# Reshaping a minibinder against the flagellar protein FliT

The target was FliT from the Telluria group, a member of a family of small helical flagellar chaperones. Its binding site lay mostly on helices, where nonpolar side chains mingled with charged ones. The starting design, a 79-residue minibinder, met this surface mainly through two helices.

Target sequence: MMNHQEVLAVYATMADLTEQMVLAAQRSDWDQLVLLEQACAAHVQTLREQDTGTPMRGPQRERKIELIRQMLNADRQIRDLTMPWMAQLSKLINATGTERRVLNAYGSV

Starting binder: MMREFIESMEDTVDQFADILDSLKKSGNKDGIKALLFIMKLTFRRFRPIKYLFQDDDDGDLEEEIEDIANRFESLMKKV

A model of the two together, with the target as the first chain:
Amino acid sequence: MMNHQEVLAVYATMADLTEQMVLAAQRSDWDQLVLLEQACAAHVQTLREQDTGTPMRGPQRERKIELIRQMLNADRQIRDLTMPWMAQLSKLINATGTERRVLNAYGSV
Amino acid sequence: MMREFIESMEDTVDQFADILDSLKKSGNKDGIKALLFIMKLTFRRFRPIKYLFQDDDDGDLEEEIEDIANRFESLMKKV
């Protein structure tokens, strides 16, 4: 199905999407964050369906690990940016408008 | 790399639990819905990352990853 070069291209696309997610989180753009996560999840599904799982070696394996590290760093940054906001929200009842948009986006999908 | 990720996720789940408790005590239903949404988003990101690491040479981490997933699911049921 997919060769290693094609698999790496998907990993690179996902890493770029997670960097965009960091920027969206920095701006509190939760609508954009949702869309980016959905795009990333679609790419993961492609890997699950089409990647043969044949082990990568040498420079291709090193690139894969680098991309995974990049995505883990982005994920940690996103969590660090959202947790203080959620704690603040628990003390402030008035954030309902933004919450409704985010809830509707995930509730319908 | 994977060990640090697991520790970070455990901290995140602890924070979710603390925030949920605070929202329940305050009766903030909209806040609870927002927290559930963020927990689901975080859990969705956690699962794909788990698949990306399945070829890692450090095979002892699978049980720890599953424990985190169980904590997420348990916490979301409390909502």

All structures and effects on binding described here were computed, and none was measured. Each trial made one or more replacements in the working design, the best binder up to that point.

## The middle of the binder and its helix 1 neighbours

In trial 1, D30F+G31D+L41A sharply lowered predicted affinity. The binder's Asp30 had sat near the like-charged target Glu99, while Gly31 and Leu41 had only grazed target Glu99 and Leu33, respectively. The variant could not be placed reliably on the target, so no contact or single replacement could be blamed.

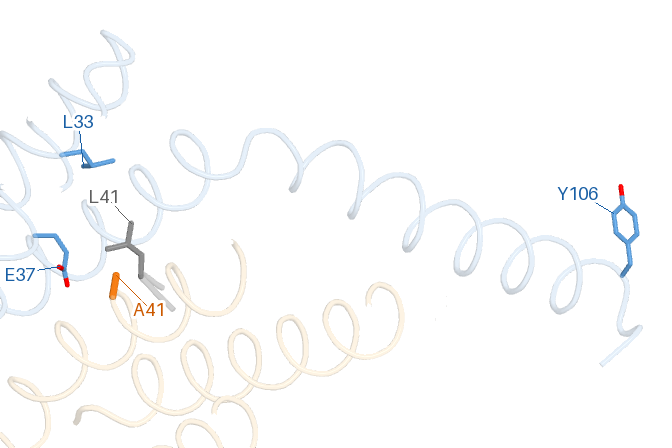
L41A is shown near target Leu33, Glu37 and Tyr106, with the old side chain gray, the new one orange and target residues blue. Throughout, dashed lines are the polar contacts of just the one model drawn; a bond that most other predictions lack is treated as absent in the text.

In trial 2, the S26A variant's modelled binding paralleled that of the working design. Neither serine nor alanine at this helix 1 position made lasting contact with the target, and the starting sequence was retained.

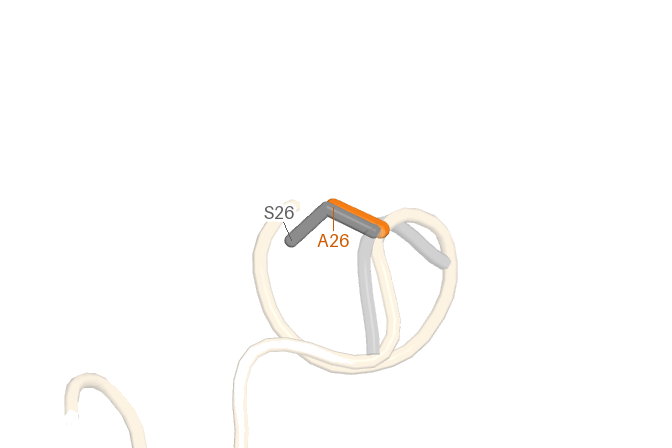
S26A is shown with the old binder laid onto the new pose and no target residue close enough to draw.

Carrying M9Y+S26A+R44K, the complex in trial 3 was predicted to be more stable, and this became the working design. In helix 1, Met9 had rested against target Arg79. Tyr9 kept that contact and also reached target Asp75 with a hydrogen bond, which methionine could not donate. Ala26 now touched target Ile93. In helix 2, Lys44 lost the salt bridge Arg44 had made with target Glu37, but the binder's Arg45 formed one instead. Tyrosine was a plausible contributor, though it was never tested alone.

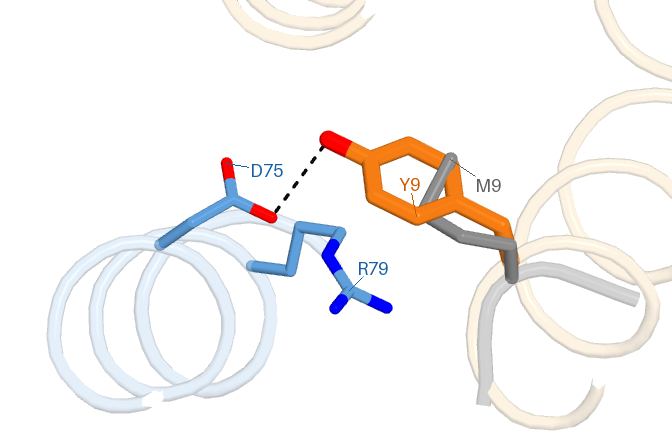
M9Y is shown with target Asp75 and Arg79.

In trial 4, Q15V+A26L+L41H weakened predicted binding. Val15 met target Met83 as glutamine had, and His41 kept leucine's contacts with target Val34 and Glu37 while adding a hydrogen bond to the latter. However, Leu26 merely brushed target Asn94, and the binder lost its hold on target Ile93 from positions 23 and 26. A new hydrogen bond was no guarantee of improvement, and the variant was set aside.

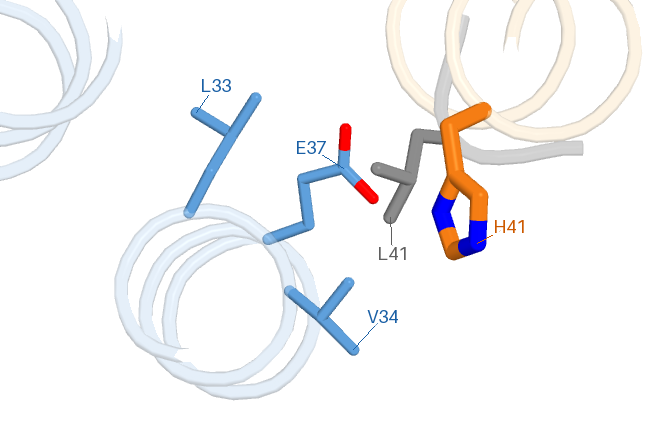
L41H is shown with target Leu33, Val34 and Glu37.

## Helix 2 and the surface around target Leu72

In trial 5, I38V+I49L+F53L greatly raised predicted affinity, and all three replacements were carried forward. Val38 preserved isoleucine's contact with target Met86. Leu49 added target Met71 to the existing contacts with Leu72 and Asp75. Leu53 stayed against target Leu72 but gave up Ile68, which the binder's Met1 picked up. Since every replacement remained hydrophobic, the gain probably reflected a better fit of shapes, although the credit could not be divided.

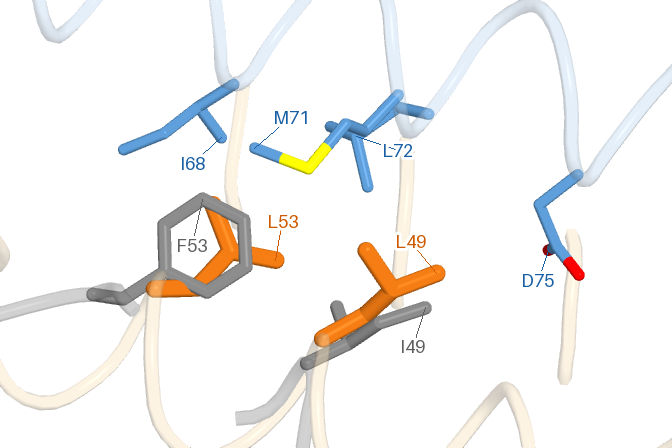
I49L and F53L are shown with target Ile68, Met71, Leu72 and Asp75.

In trial 6, the D55E variant roughly matched the working design in computed binding and was not adopted. The binder's Asp55 had formed a salt bridge with target Lys64 while lying near target Asp51. The longer glutamate did neither, so the lost attraction and relieved repulsion may have cancelled.

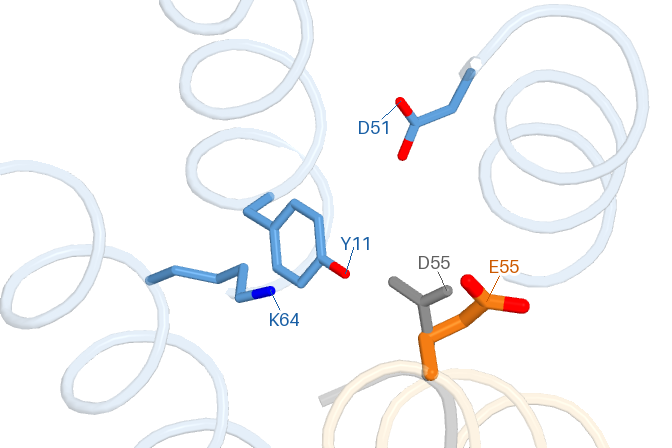
D55E is shown with target Tyr11, Asp51 and Lys64.

With Y51I in trial 7, the modelled complex appeared about as stable as before. Isoleucine lay against target Val44 and Arg48 just as tyrosine had, suggesting that an aromatic ring was not essential there. The working design kept Tyr51.

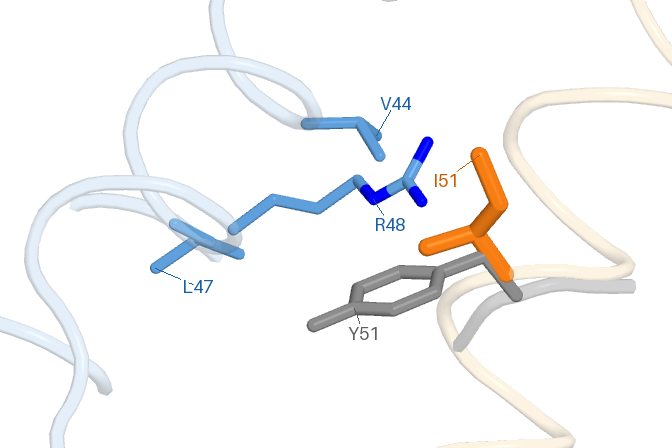
Y51I is shown with target Val44, Leu47 and Arg48.

In trial 8, T12N+D30K+L49Q was predicted to render the binder far less potent. The binder's Thr12 had hydrogen-bonded to target Arg79, Leu49 had covered target Met71, Leu72 and Asp75, and Asp30 had lacked a regular partner. A polar glutamine in the largely nonpolar setting of position 49 could have been costly, but no dependable model of the complex emerged to support that explanation.

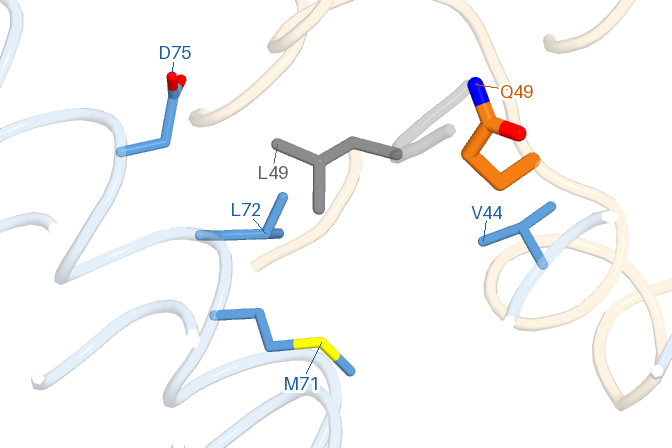
L49Q is shown with target Val44, Met71, Leu72 and Asp75, the variant laid onto the earlier design's pose.

In trial 9, R45M reduced predicted affinity and was rejected. The binder's Arg45 had laid its chain against target Met21 and Ile78 and formed salt bridges with Glu37 and Asp75. Methionine still touched Met21 and both acidic residues but offered no charge. Several nearby packing contacts also disappeared. In this arrangement, arginine's blend of nonpolar reach and positive charge seemed useful.

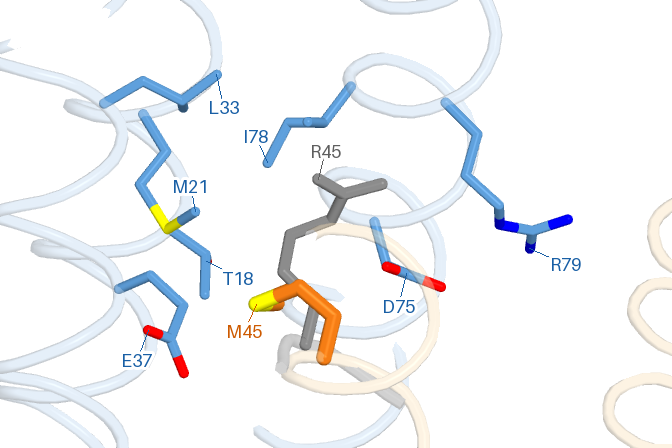
R45M is shown with target residues including Met21, Glu37, Asp75 and Ile78.

In trial 10, the P48I variant outperformed the working design in predicted binding and took its place. The binder's Pro48 had touched target Ala41 and Val44, and isoleucine extended this contact to Cys40. The binder also shifted, with Arg45 gaining a hydrogen bond to target Thr18 and losing its packing against Glu37. The larger side chain probably filled the nonpolar patch better, and removing a proline may also have eased the geometry of helix 2.

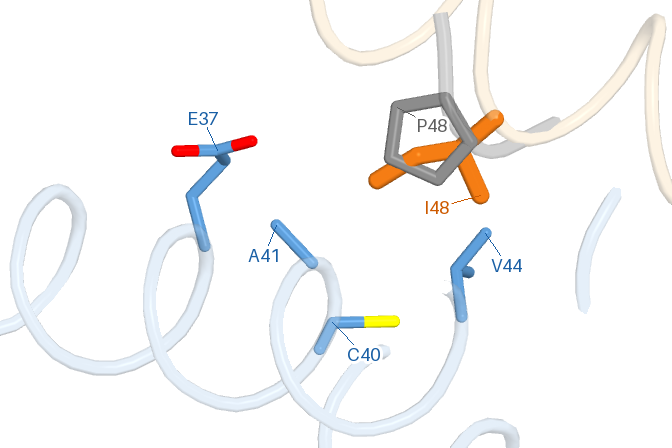
P48I is shown with target Glu37, Cys40, Ala41 and Val44.

## The amino terminus and the edges of the interface

Carrying M1T+F37Y+V79A, the complex in trial 11 was computed to be much less stable. The binder's Met1 had spread across target Ile68, Arg69 and Leu72, whereas threonine made no lasting contact. The salt bridge from binder Glu4 to target Arg69 vanished too. Tyr37 kept phenylalanine's contact with target Val34 and added Tyr106, while binder position 79 stayed clear of the target. Losing Met1 was the likeliest cause, though this combination could not establish it.

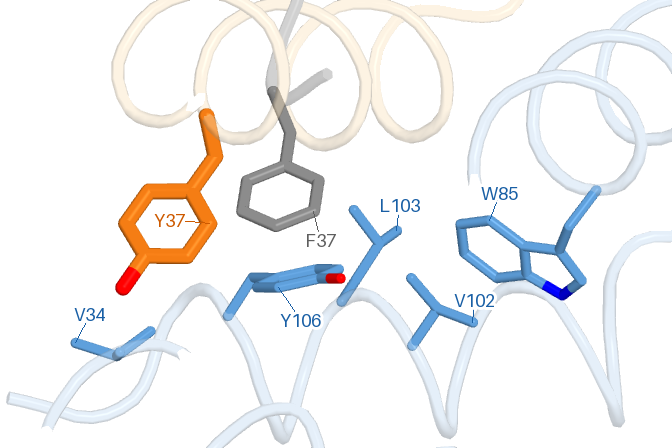
F37Y is shown with target residues including Val34, Trp85 and Tyr106.

In trial 12, M1D alone made the binder far less potent in the prediction. Aspartate only skimmed target Arg69, abandoning Ile68 and Leu72, and the binder's Glu4 again lost its salt bridge. A negative charge near an arginine apparently could not substitute for methionine's long nonpolar side chain. This strengthened the suspicion raised by trial 11, and Met1 stayed.

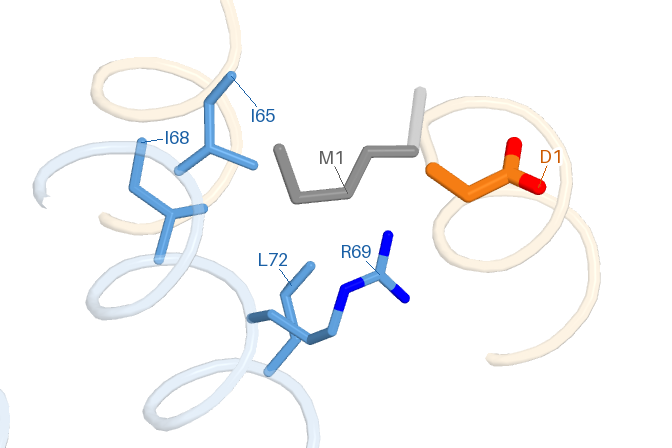
M1D is shown with target Ile65, Ile68, Arg69 and Leu72.

In trial 13, E4I+K33L+Y51H lowered modelled affinity and was discarded. Ile4 could not maintain glutamate's salt bridge with target Arg69, and the binder's Leu53 slipped off target Leu72. His51 retained tyrosine's contacts with target Val44 and Arg48, while neither lysine nor leucine at binder position 33 engaged the target. The lost interactions may explain the decline, but no replacement was isolated.

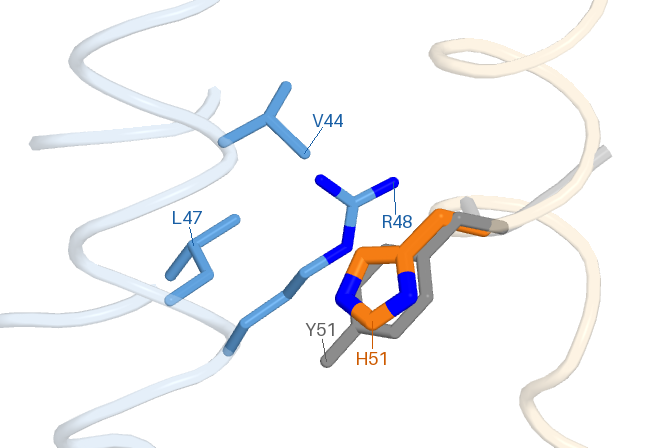
Y51H is shown with target Val44, Leu47 and Arg48.

In trial 14, the F16Y+A34H+L41N variant's predicted binding was on a par with the working design, which was retained. Tyr16 met target Met83 as phenylalanine had, and His34 remained as marginal as alanine near target Met86. Asn41 surrendered leucine's contacts with target Leu33 and Glu37. Small gains elsewhere may have compensated, or position 41 may simply have contributed little.

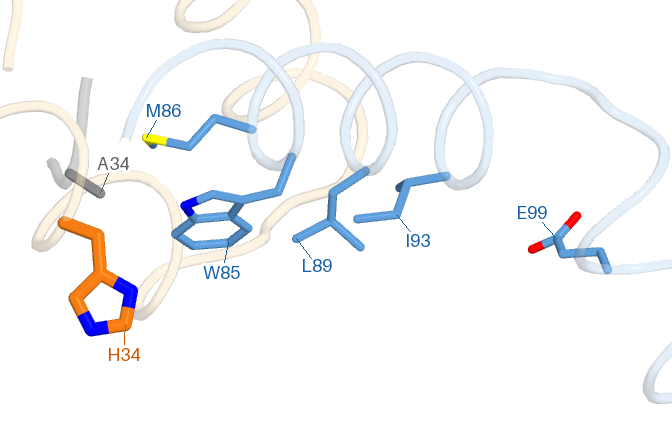
A34H is shown with target residues including Trp85, Met86 and Leu89.

## The region around target Asp75 and its flanks

With R45D in trial 15, the modelled complex appeared far less stable. The binder's Arg45 had hydrogen-bonded to target Thr18, touched Met21 and paired with Asp75. Aspartate instead placed a negative charge beside Asp75, and the binder adopted a different pose. A new salt bridge to target Arg79 did not rescue it, suggesting that a short acidic side chain suited this spot poorly.

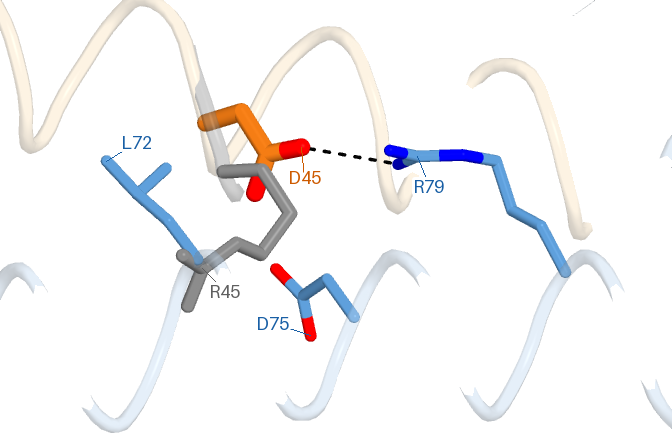
R45D is shown with target Leu72, Asp75 and Arg79, the old binder laid onto the new pose.

In trial 16, D30Q+K33A+D55E left predicted potency essentially unchanged and was not kept. Gln30 and Ala33 reached target Asn94 and Glu99, respectively, from previously unengaged positions. Glu55 again forfeited the salt bridge to target Lys64. These peripheral exchanges seemed to matter little overall.

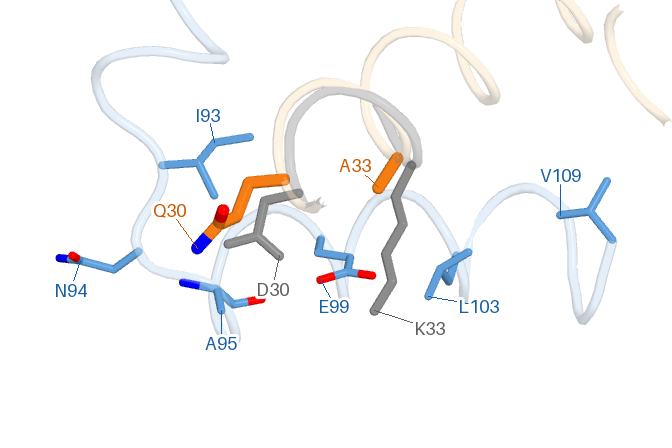
D30Q and K33A are shown with target residues including Ile93, Asn94 and Glu99.

In trial 17, A34N+R45M+D56F raised predicted affinity, giving a new working design. The binder's Asp56 had lacked a consistent partner, but Phe56 settled against target Ile65 and Ile68, nonpolar residues well suited to its ring. Met45 touched target Met21 and Glu37 while giving up arginine's bonds to Thr18 and Asp75. Asn34 lost alanine's faint contact with target Met86. Because R45M alone had been unfavorable in trial 9, Phe56 was the most plausible source of the gain. However, the binder had shifted since then, so methionine's effect might also have changed.

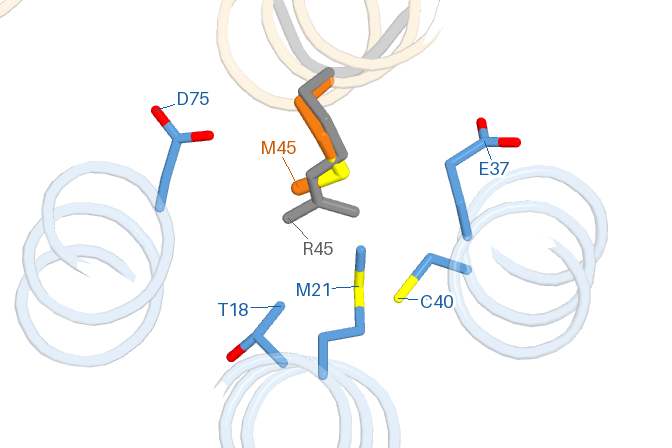
R45M is shown with target residues including Thr18, Met21, Glu37 and Asp75.

In trial 18, the I19M variant's computed binding paralleled that of the working design, so Ile19 remained. Methionine added target Met83 to isoleucine's contact with Met86, and the binder's Asn34 gained contacts with target Met86 and Leu89, including a hydrogen bond to the Met86 backbone. The contacts did not explain why these additions brought no clear benefit.

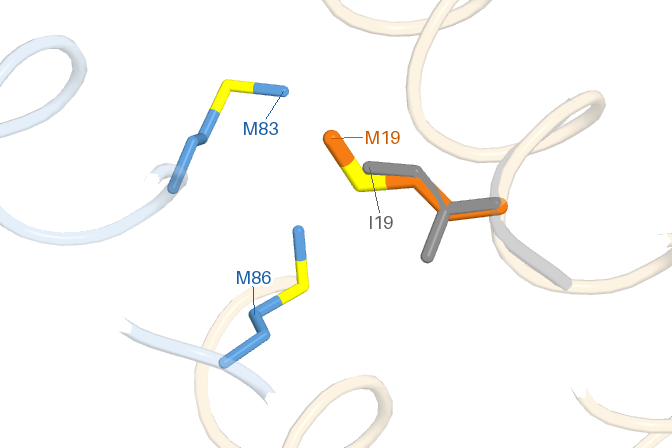
I19M is shown with target Met83 and Met86, the old binder laid onto the new pose.

Carrying V38I+M45D+I48V, the complex in trial 19 was predicted to be far less stable. Asp45 lost methionine's contacts with target Met21 and Glu37 and sat near the like-charged Asp75. The smaller Val48 left target Cys40, Ala41 and Val44, while position 38 moved from target Thr82 to Met86 as the binder shifted. Charge repulsion fitted the lesson of trial 15, though the lost packing could also have contributed.

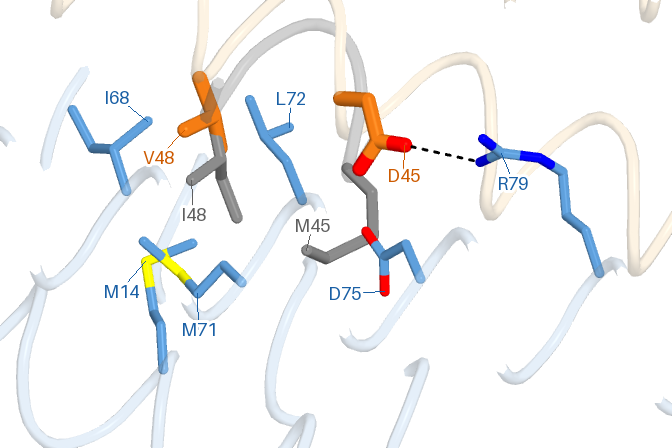
I48V and M45D are shown with target residues including Met14, Met71 and Asp75, the old binder laid onto the new pose.

## The interface as a whole

The best design came from trial 17 and combined M9Y+S26A+A34N+I38V+R44K+R45M+P48I+I49L+F53L+D56F. Its interface was modelled with confidence, and its predicted binding far exceeded that of the starting design.

Final binder: MMREFIESYEDTVDQFADILDSLKKAGNKDGIKNLLFVMKLTFKMFRILKYLLQDFDDGDLEEEIEDIANRFESLMKKV

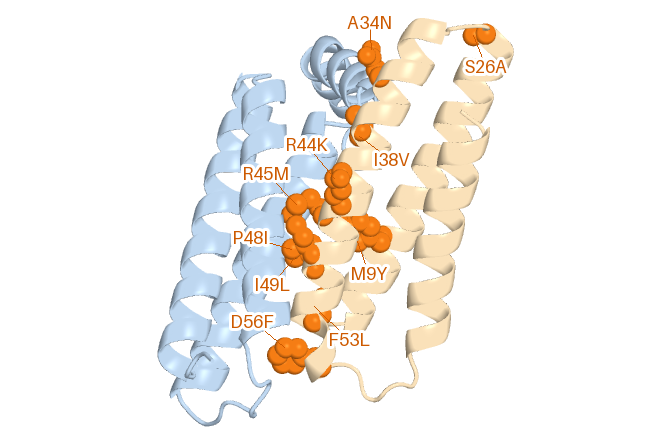
The final complex is shown with the target pale blue, the binder pale orange and side chains differing from the start as orange spheres.

Above all, the predictions favored well-fitted nonpolar side chains over target Ile65, Ile68, Met71 and Leu72, a surface covered by the binder's Met1, Phe5, Leu49, Leu53 and Phe56. Binder Leu52 extended that cover to target Tyr11 and Met14, and Ile48 fitted against target Cys40, Ala41 and Val44. Single replacements directly supported Met1 and Ile48, whereas the other choices rested on combinations or contacts alone.

Along helix 1, the models favored hydrogen-bonding side chains at positions 8, 9 and 12, facing target Asp75, Arg76 and Arg79, followed by nonpolar ones at 16 and 19 against target Met83 and Met86. Position 45 suited a long side chain able to reach target Met21, either arginine or, in the final combination, methionine. Positions 19, 51 and 55 tolerated the individual replacements tried.

The predictions argued most clearly against a short polar residue at position 1 and against aspartate at position 45, beside target Asp75. They also gave little reason to pursue extra contacts at the rim, which repeatedly appeared without improving computed binding.